# Mutations in a nanobody modelled against bacterial acyl carrier protein

The target was bacterial acyl carrier protein. Each chain is numbered sequentially from its first residue.

Target sequence: MPSNAVREKIRAFLVRQFPRARVRGLTDTDALLESGVLDSLGVLELVAYLEKGFEISIADEQLVLENFQTIERIAAFVEGQLQDRSRPTSDRHDRTRFQP

Starting nanobody sequence: QVQLVESGGGLVQAGGSLRLSCVVSGSISRLKRQGWYRQAPGKQRELVAAIEIFGLLEYVDSVKGRFTISKDNAKKTVYLQMNSLKPEDTADYFCNLVRYREGIENVWGQGTQVTVSS

Structure prediction before any mutation:
Amino acid sequence: MPSNAVREKIRAFLVRQFPRARVRGLTDTDALLESGVLDSLGVLELVAYLEKGFEISIADEQLVLENFQTIERIAAFVEGQLQDRSRPTSDRHDRTRFQP
Amino acid sequence: QVQLVESGGGLVQAGGSLRLSCVVSGSISRLKRQGWYRQAPGKQRELVAAIEIFGLLEYVDSVKGRFTISKDNAKKTVYLQMNSLKPEDTADYFCNLVRYREGIENVWGQGTQVTVSS
Repeated sequence: MPSNAVREKIRAFLVRQFPRARVRGLTDTDALLESGVLDSLGVLELVAYLEKGFEISIADEQLVLENFQTIERIAAFVEGQLQDRSRPTSDRHDRTRFQP
Repeated sequence: QVQLVESGGGLVQAGGSLRLSCVVSGSISRLKRQGWYRQAPGKQRELVAAIEIFGLLEYVDSVKGRFTISKDNAKKTVYLQMNSLKPEDTADYFCNLVRYREGIENVWGQGTQVTVSS
């Protein structure tokens, strides 16, 4: 499974959607929130993009800084979700919503 | 759809305490912010306290050290503990929830009056 493809899609989205990502070179390890590339709304826009683009479901418990700090961490998170999607399970309860 | 129901307002003497509660009905997903705003007569509505994504807490300077925002996700409830109340804290207090679906959704409660007498 090509991890470069996931990272490149995420980078392209960030550069397209967020002006501060366009002004400076964005590496896979740059801290997105601390640098001001993302704010709280930007994180939610990114989550919507990831869910739709990769056909995954992101649970409320998974919206933690550790998963969204950098492109590298976001990509690793998405790759983990793609592996879980291929299992014969019912972990996908809701495509677009956190469960209460 | 999401609805917010506030409780806990009332009349209290200066130096006293109140705890406001805001129960959220309906689904809570993709939350950008949950919090409390207040509006005194003749003033603009102002942020009092909020919980942002990743649990970041915000307070207006005038309430720092006196007010504490918290939430209980199992009860879908957001609290505002207000200690050392001052007459300046007199206002209508509004629960607020901001989420992102196909755009920003901004949901408000009906407000609960807090009156602090000297």

Every structure and every effect on binding reported here was computed from models, not measured, and should be read as a prediction.

1. The first design carried one mutation in the starting nanobody, which served as the first parent sequence: Ile104Thr, in the third complementarity-determining region (CDR3). Ile104 had packed against Leu41 of the target. Scoring Ile104Thr suggested essentially unchanged binding to the target, and the parent sequence was kept. Thr104 made only slight contact with Leu41. Threonine is smaller and more polar than isoleucine, so the weaker packing was unsurprising; its small predicted cost suggests that this contact contributed little here.

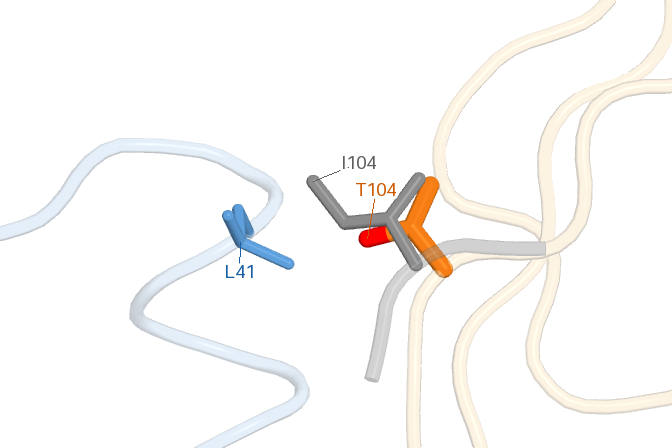
Close-up of Ile104Thr near target Leu41, with the old side chain in gray, the new one in orange and the target residue in blue. Here and below, any dashes link polar atoms that lie close in one sampled model; only those that persist from model to model count as bonds in the text.

2. The second design combined Arg30Lys in CDR1 with Ile53Leu and Leu56Ile in CDR2. Arg30 had packed on target Leu44 and Val47, formed a salt bridge with Glu51 and hydrogen-bonded through its side chain to the backbone of Ile58. Ile53 had packed on Ser40, Val43 and Leu44, while Leu56 had no steady contact. Within the binder, the combined change was predicted to increase affinity for the target, and all three mutations were carried forward. Lys30 now formed salt bridges with both Glu51 and Asp60, kept the bond to Ile58 and the packing on Val47, and hydrogen-bonded to Asp60 through its own backbone. Leu53 added Leu63 to its packing; Ile56 still touched nothing steadily. The second salt bridge may have helped, but the three effects were not separated.

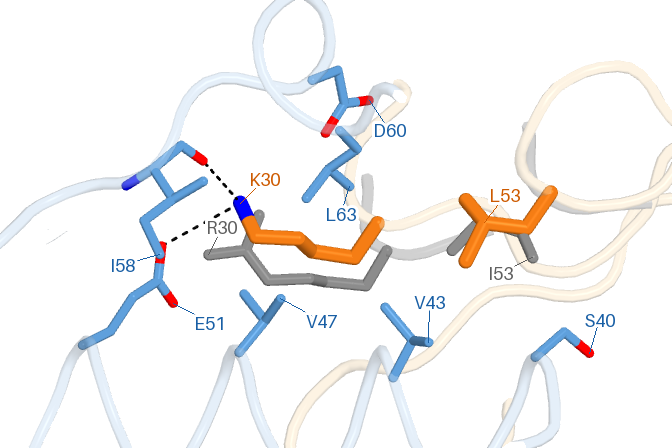
Close-up of Arg30Lys and Ile53Leu with target residues Ser40, Val43, Val47, Glu51, Ile58, Asp60 and Leu63.

3. The third design carried Leu31Phe in CDR1. Leu31 had made only marginal contact with target Leu44 and Asp60. When Leu31Phe was put into the binder, predicted affinity for the target fell steeply, and the parent sequence stood. The model did not settle on a reliable placement, so no new contacts could be read. Phenylalanine is bulkier than leucine and may have fitted poorly, though this remains tentative.

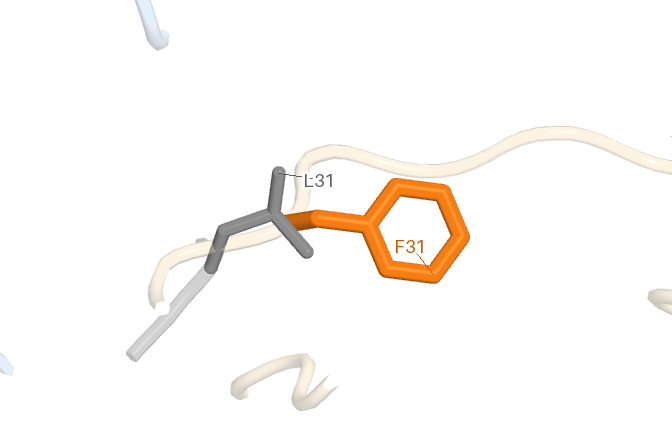
Close-up of Leu31Phe, with the variant laid onto the earlier design's pose and no target residue close enough to be drawn.

4. The fourth design joined Lys30Gly in CDR1 to Ile104Val and Glu105Ile in CDR3. Lys30 had held the salt bridges to target Glu51 and Asp60 along with its hydrogen bonds and packing; Ile104 had packed on Leu41, and Glu105 had no steady contact. Against the parent sequence, the combination likely lost heavily on binding, and it was not kept. The modelled position of the binder was too uncertain to give contacts. Glycine has no side chain with which to replace lysine's charge, a plausible contributor, although the mutations were tested only together.

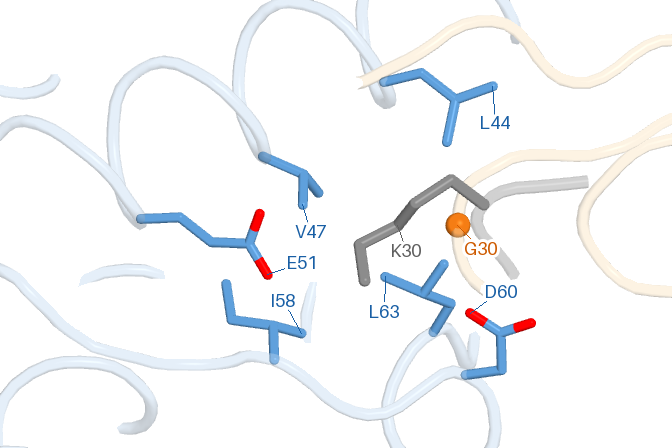
Close-up of Lys30Gly, with the variant laid onto the earlier design's pose, and target residues Leu44, Val47, Glu51, Ile58, Asp60 and Leu63.

5. The fifth design introduced three aromatic residues: Ile28Trp and Lys32Trp in CDR1, and Leu53Phe in CDR2. Ile28 had brushed target Asp60, Lys32 had packed on Ser40, Leu41 and Leu44, and Leu53 had packed on Ser40, Val43, Leu44 and Leu63. The short version for Ile28Trp, Lys32Trp and Leu53Phe: likely much worse binding, so the parent sequence was retained. No trustworthy arrangement emerged from which to list new contacts. The added bulk may have been hard to accommodate, but which residue mattered most is unknown.

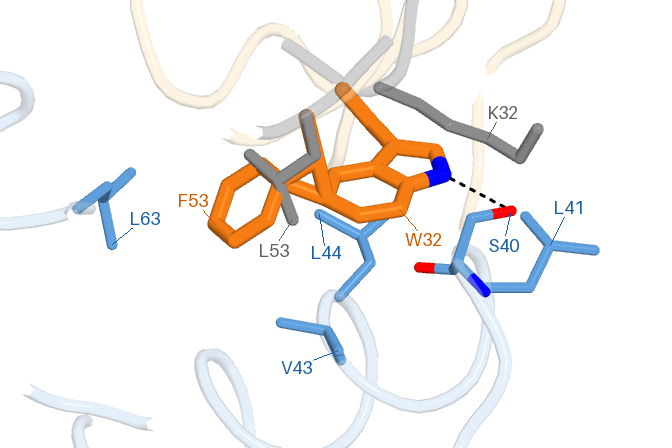
Close-up of Lys32Trp and Leu53Phe with target residues Ser40, Leu41, Val43, Leu44 and Leu63.

6. The sixth design combined Leu31His in CDR1 with Glu52Tyr and Phe54Tyr in CDR2. Leu31 and Glu52 had made only marginal contacts, with target Leu44 and Asp60 and with Ser40, respectively. Phe54 had packed among Leu33, Val43, Leu63, Val64, Leu65 and Phe68. Scoring the three mutations together suggested poorer binding to the target, and none was adopted. The binder shifted. His31 packed on Val47 and Leu63 and hydrogen-bonded to Glu51, Asp60 and the backbone of Ile58, while Tyr52 packed on Val43, Leu44 and Leu63. Position 54, however, kept only a backbone-to-backbone hydrogen bond with Leu63, and Lys30 lost its salt bridge to Asp60. Tyrosine's polar hydroxyl may suit the hydrophobic pocket less well than phenylalanine, but the contributions cannot be divided.

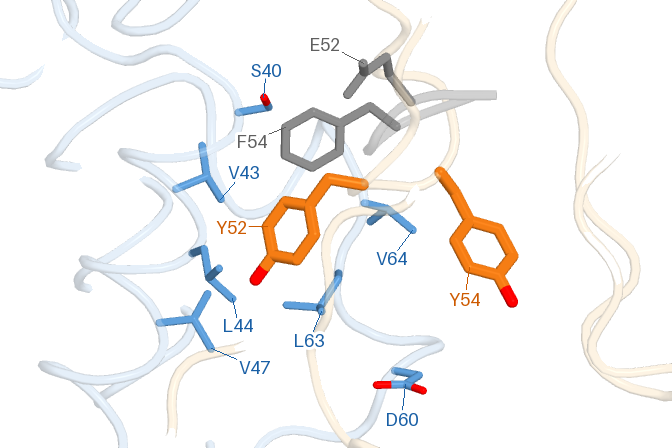
Close-up of Phe54Tyr and Glu52Tyr with target residues Ser40, Val43, Leu44, Val47, Asp60, Leu63 and Val64.

7. The seventh design carried Tyr100Asp in CDR3. Tyr100 had packed on target Leu41, Leu44 and Glu45. Within the binder, the Tyr100Asp change was predicted to decrease affinity for the target sharply, and Tyr100 was kept. The new interface could not be modelled with confidence. Aspartate lacks the aromatic ring and would place a negative charge near the negatively charged Glu45, a likely reason for the loss.

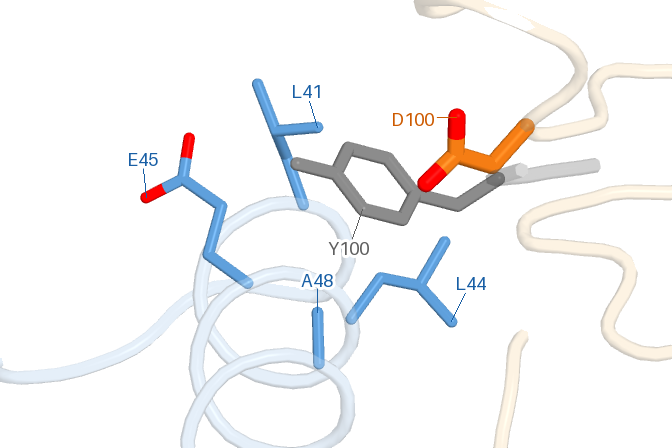
Close-up of Tyr100Asp with target residues Leu41, Leu44, Glu45 and Ala48.

8. The eighth design carried Phe54Leu in CDR2, at the residue packed among target Leu33, Val43, Leu63, Val64, Leu65 and Phe68. When Phe54Leu was put into the binder, predicted affinity for the target fell, and the parent sequence was unchanged. Leu54 still reached all six residues, but Tyr100 no longer packed on Leu44. Leucine is smaller than phenylalanine and has no aromatic ring, so it probably filled the pocket less completely.

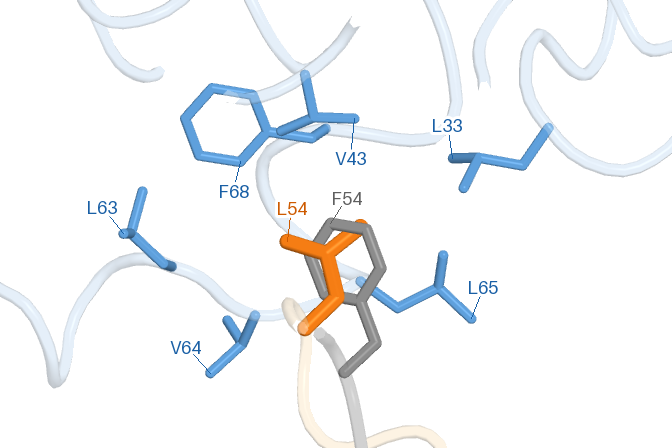
Close-up of Phe54Leu with target residues Leu33, Val43, Leu63, Val64, Leu65 and Phe68.

9. The ninth design carried Ile104Leu in CDR3. Ile104 had packed on target Leu41. Against the parent sequence, Ile104Leu likely won on binding, and Leu104 was carried forward with the earlier Lys30, Leu53 and Ile56. Leu104 kept the same contact with Leu41. Elsewhere, Leu31 gained a hydrogen bond from its backbone to Asp60, and Glu52 packed on Ser40. The two side chains are alike in size and polarity, so the contact at position 104 alone does not explain the gain.

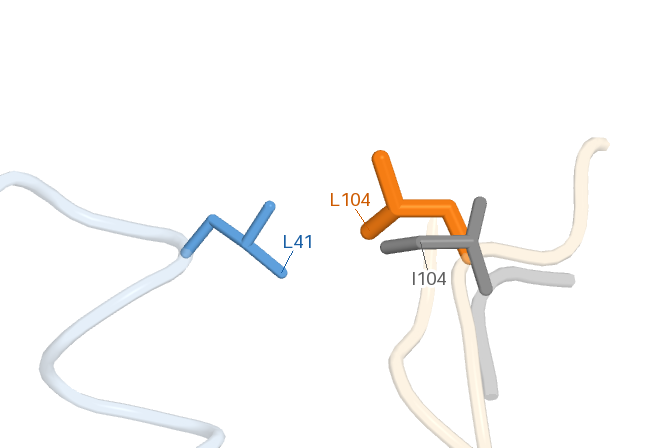
Close-up of Ile104Leu with target residue Leu41.

10. The tenth design combined Leu31Val in CDR1, Glu52Asp in CDR2 and Leu104Thr in CDR3. Leu31 had hydrogen-bonded through its backbone to target Asp60, Glu52 had hydrogen-bonded to and packed on Ser40, and Leu104 had packed on Leu41. The short version for Leu31Val, Glu52Asp and Leu104Thr: likely much worse binding, and none was carried forward. All three new residues made only slight contacts: Val31 with Leu44, Asp52 with Ser40 and Thr104 with Leu41. Lys32 also lost a hydrogen bond to Ser40, and Phe54 its packing on Phe68. Each replacement was smaller than the original, which may have loosened the interface.

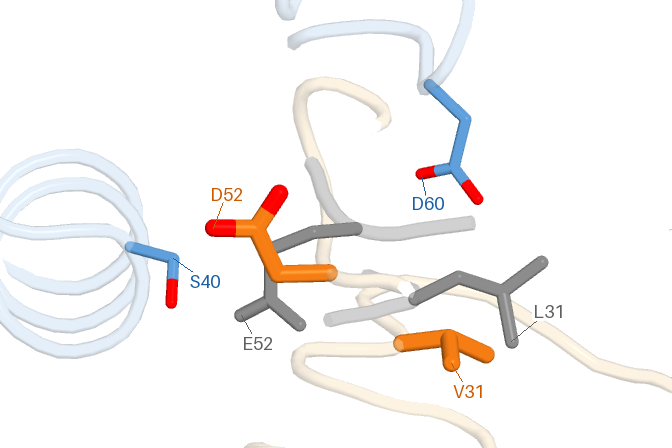
Close-up of Leu31Val and Glu52Asp with target residues Ser40 and Asp60.

11. The eleventh design carried Lys32Ala in CDR1. Lys32 had hydrogen-bonded to target Ser40 and packed on Ser40, Leu41 and Leu44. Scoring Lys32Ala suggested much poorer binding to the target, and Lys32 was retained. Ala32 made no steady contact, and the binder shifted. Leu31 gained packing on Leu63, Val98 on Leu44 and Tyr100 on Ala48, but Lys30 lost its packing on Leu44 and Val47 and its backbone hydrogen bond to Asp60. Alanine's much smaller side chain probably could not cover the surface that lysine had covered in this sequence.

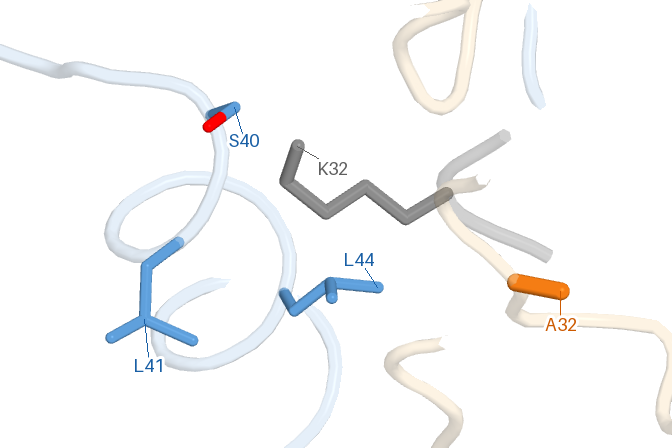
Close-up of Lys32Ala with target residues Ser40, Leu41 and Leu44.

12. The twelfth design carried Leu104Thr in CDR3 alone, at the residue packed on target Leu41. Within the binder, the Leu104Thr change was predicted to decrease affinity for the target, and Leu104 stayed. Thr104 only grazed Leu41. The backbone hydrogen bond from Leu31 to Asp60, the bond from Lys32 to Ser40 and the packing of Glu52 on Ser40 also disappeared. Threonine's smaller, more polar side chain likely offered Leu41 a weaker hydrophobic partner.

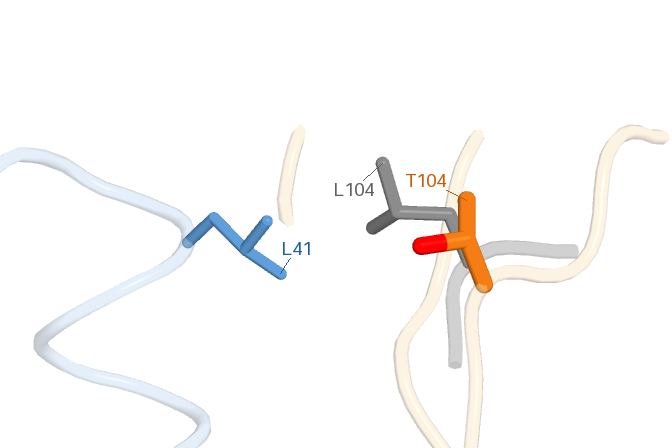
Close-up of Leu104Thr with target residue Leu41.

13. The thirteenth design combined Lys30Ile and Leu31Met in CDR1 with Tyr100Ala and Leu104Tyr in CDR3. Lys30 had paired with target Glu51 and Asp60, hydrogen-bonded to the backbone of Ile58 and packed on Leu44 and Val47. Leu31 had bonded to Asp60 through its backbone, Tyr100 had packed on Leu41, Leu44 and Glu45, and Leu104 on Leu41. When these four mutations were put into the binder, predicted affinity for the target fell steeply, and the parent sequence remained. No dependable contacts could be assigned. Isoleucine cannot replace lysine's charge, which may have contributed, but four simultaneous changes leave the cause open.

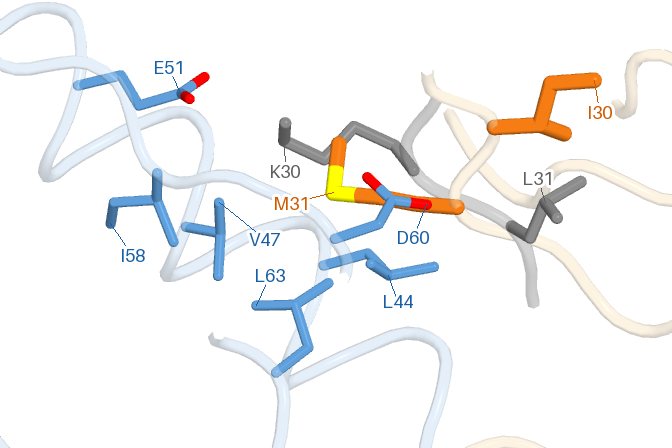
Close-up of Lys30Ile and Leu31Met, with the variant laid onto the earlier design's pose, and target residues Leu44, Val47, Glu51, Ile58, Asp60 and Leu63.

14. The fourteenth design combined Ser29Asp in CDR1, Leu53Lys in CDR2 and Leu104Val in CDR3. Ser29 had lightly touched target Asp60, Leu53 had packed on Ser40, Val43, Leu44 and Leu63, and Leu104 had packed on Leu41. Against the parent sequence, the combination likely lost heavily on binding and was set aside. The predicted placement was again too unsure to describe. Lys53 would have brought a charge to a mostly hydrophobic patch, a possible but unisolated reason.

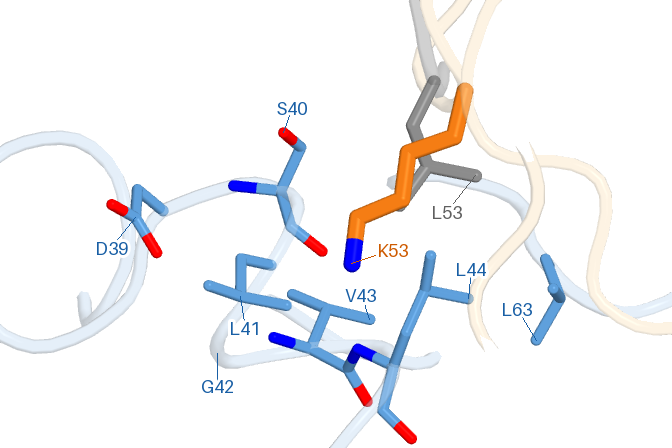
Close-up of Leu53Lys, with the variant laid onto the earlier design's pose, and target residues Asp39, Ser40, Leu41, Gly42, Val43, Leu44 and Leu63.

15. The fifteenth design carried Lys32Leu in CDR1. Lys32 had packed on target Ser40, Leu41 and Leu44 and hydrogen-bonded to Ser40. The short version for Lys32Leu: likely no real change, and the parent sequence kept its lysine. Leu32 packed on the same three residues without the hydrogen bond. Its hydrophobic side chain probably compensated for the lost polar contact, suggesting that a positive charge was not essential here.

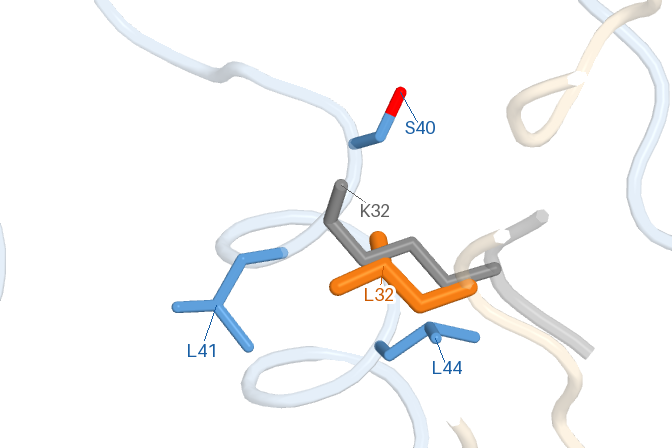
Close-up of Lys32Leu with target residues Ser40, Leu41 and Leu44.

16. The sixteenth design combined Ser29His and Lys30Ser in CDR1 with Leu53Phe and Phe54Arg in CDR2. Ser29 had barely met target Asp60; Lys30 had held its salt bridges to Glu51 and Asp60; Leu53 had packed on Ser40, Val43, Leu44 and Leu63; and Phe54 had filled the pocket from Leu33 to Phe68. Scoring the four mutations together suggested much poorer binding to the target, and none was kept. The binder adopted a different placement. His29 and Ser30 had no steady contact, Phe53 packed on the same four residues as Leu53, and Arg54 only skimmed Leu63, Val64 and Leu65. A charged arginine is a poor match for that hydrophobic pocket, though the loss of Lys30 may have mattered too.

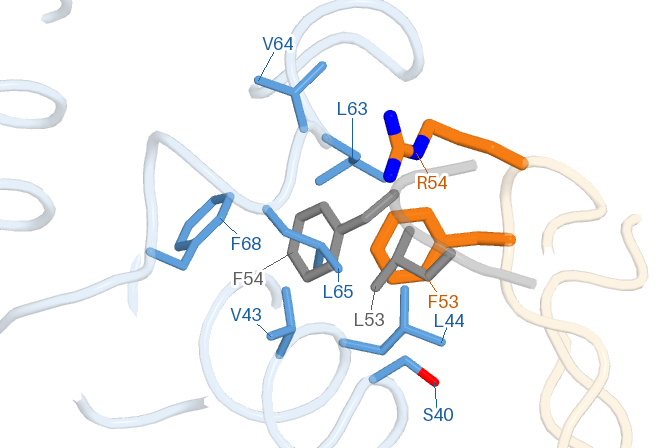
Close-up of Leu53Phe and Phe54Arg with target residues Ser40, Val43, Leu44, Leu63, Val64, Leu65 and Phe68.

17. The seventeenth design combined Lys32Glu in CDR1, Phe54Ile in CDR2 and Leu104Phe in CDR3. Lys32 had contacted target Ser40, Leu41 and Leu44, Phe54 had occupied the hydrophobic pocket, and Leu104 had packed on Leu41. Within the binder, the combined change was predicted to decrease affinity for the target sharply, and the parent sequence was retained. The binder shifted: Glu32 barely met Leu44, Ile54 lost Leu33, and Phe104 packed on Leu44 and Glu45 instead of Leu41. Arg33 gained a hydrogen bond to Ser40 and, like Val98, packing on Leu41, but Lys30 lost its packing and its backbone bond to Asp60. Isoleucine's smaller, non-aromatic side chain may have filled the pocket less well, but no single mutation can be blamed.

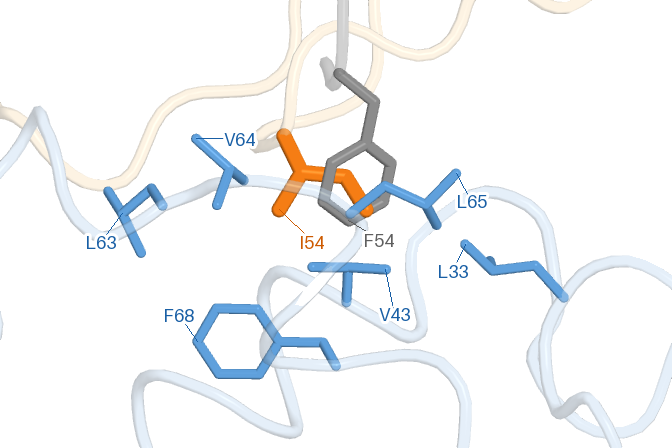
Close-up of Phe54Ile with target residues Leu33, Val43, Leu63, Val64, Leu65 and Phe68.

18. The eighteenth design carried Phe54Val in CDR2, again at the residue filling the pocket of target Leu33, Val43, Leu63, Val64, Leu65 and Phe68. When Phe54Val was put into the binder, predicted affinity for the target fell steeply, and Phe54 was kept. Val54 packed only on Leu33, Val64 and Leu65. Valine is much smaller than phenylalanine and probably left part of the pocket unfilled.

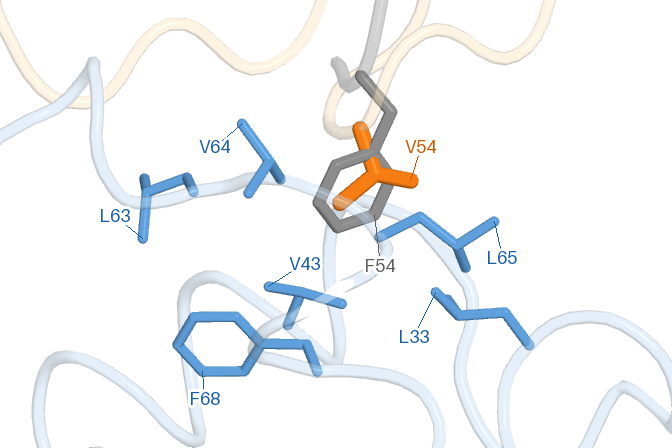
Close-up of Phe54Val with target residues Leu33, Val43, Leu63, Val64, Leu65 and Phe68.

19. The nineteenth design combined Leu31Val and Lys32Ala in CDR1, Glu52Asp in CDR2 and Leu104Thr in CDR3. In the parent sequence, Leu31 had bonded to target Asp60 through its backbone, Lys32 had contacted Ser40, Leu41 and Leu44, Glu52 had met Ser40, and Leu104 had packed on Leu41. Against the parent sequence, the four mutations together likely won on binding, and all were adopted. Ala32 packed on Ser40 and Leu41, Asp52 hydrogen-bonded to Ser40, Thr104 packed on Leu41, and Val31 made only slight contact with Leu44. Ser29 gained a hydrogen bond to Asp60, Leu53 a backbone hydrogen bond to Ser40, and Lys30 packing on Leu63, while Lys30 lost Val47 and its salt bridge to Glu51. Lys32Ala alone, Leu104Thr alone and the other three mutations without Lys32Ala had all been predicted to weaken binding, so the benefit appears to depend on the combination; the contacts do not show why.

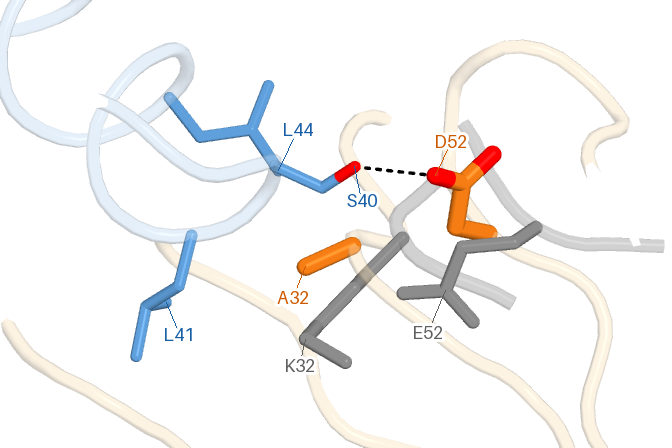
Close-up of Lys32Ala and Glu52Asp with target residues Ser40, Leu41 and Leu44.

The nineteenth design was the best overall, with predicted binding far better than that of the starting nanobody. It differed by Arg30Lys, Leu31Val, Lys32Ala, Glu52Asp, Ile53Leu, Leu56Ile and Ile104Thr.

Final nanobody sequence: QVQLVESGGGLVQAGGSLRLSCVVSGSISKVARQGWYRQAPGKQRELVAAIDLFGILEYVDSVKGRFTISKDNAKKTVYLQMNSLKPEDTADYFCNLVRYREGTENVWGQGTQVTVSS

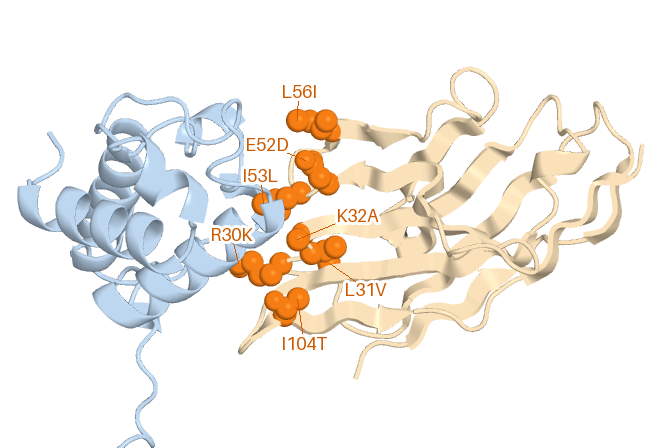
The whole final complex, with the target in pale blue, the binder in pale orange and the side chains that differ from the start as orange spheres.

For this target, the predictions favor a large, hydrophobic aromatic residue at binder position 54, packed among target Leu33, Val43, Leu63, Val64 and Leu65. Leucine and valine each weakened predicted binding on their own, and designs containing tyrosine, isoleucine or arginine there also fared worse. Tyr100 is the second aromatic position, packing near Leu41, Leu44 and Glu45: aspartate alone was strongly unfavorable, and alanine appeared only in a poor combination.

At position 30, a positively charged side chain is favored opposite the acidic residues Glu51 and Asp60. Lysine arrived in a favorable combination, while glycine, isoleucine and serine all appeared in much poorer ones. Position 53 suits leucine, facing Ser40, Val43, Leu44 and Leu63; lysine there is doubtful, and phenylalanine kept the contacts but was never tested alone.

Other positions depend more on their surroundings. At position 32, lysine and leucine were predicted to be equivalent, and alanine was poor alone yet part of the best design. At position 104, leucine outperformed isoleucine and threonine in one setting, but the best design carried threonine. Aspartate at position 52 can hydrogen-bond to Ser40, though its separate effect is unknown. At position 31, phenylalanine is best avoided, while valine appeared in both a poor and a favorable combination.

The predictions therefore favor keeping the hydrophobic pocket filled, keeping charge out of it, and preserving the positive charge at position 30. They also advise against judging a design by new contacts alone, or assuming that a mutation will behave the same way in every sequence.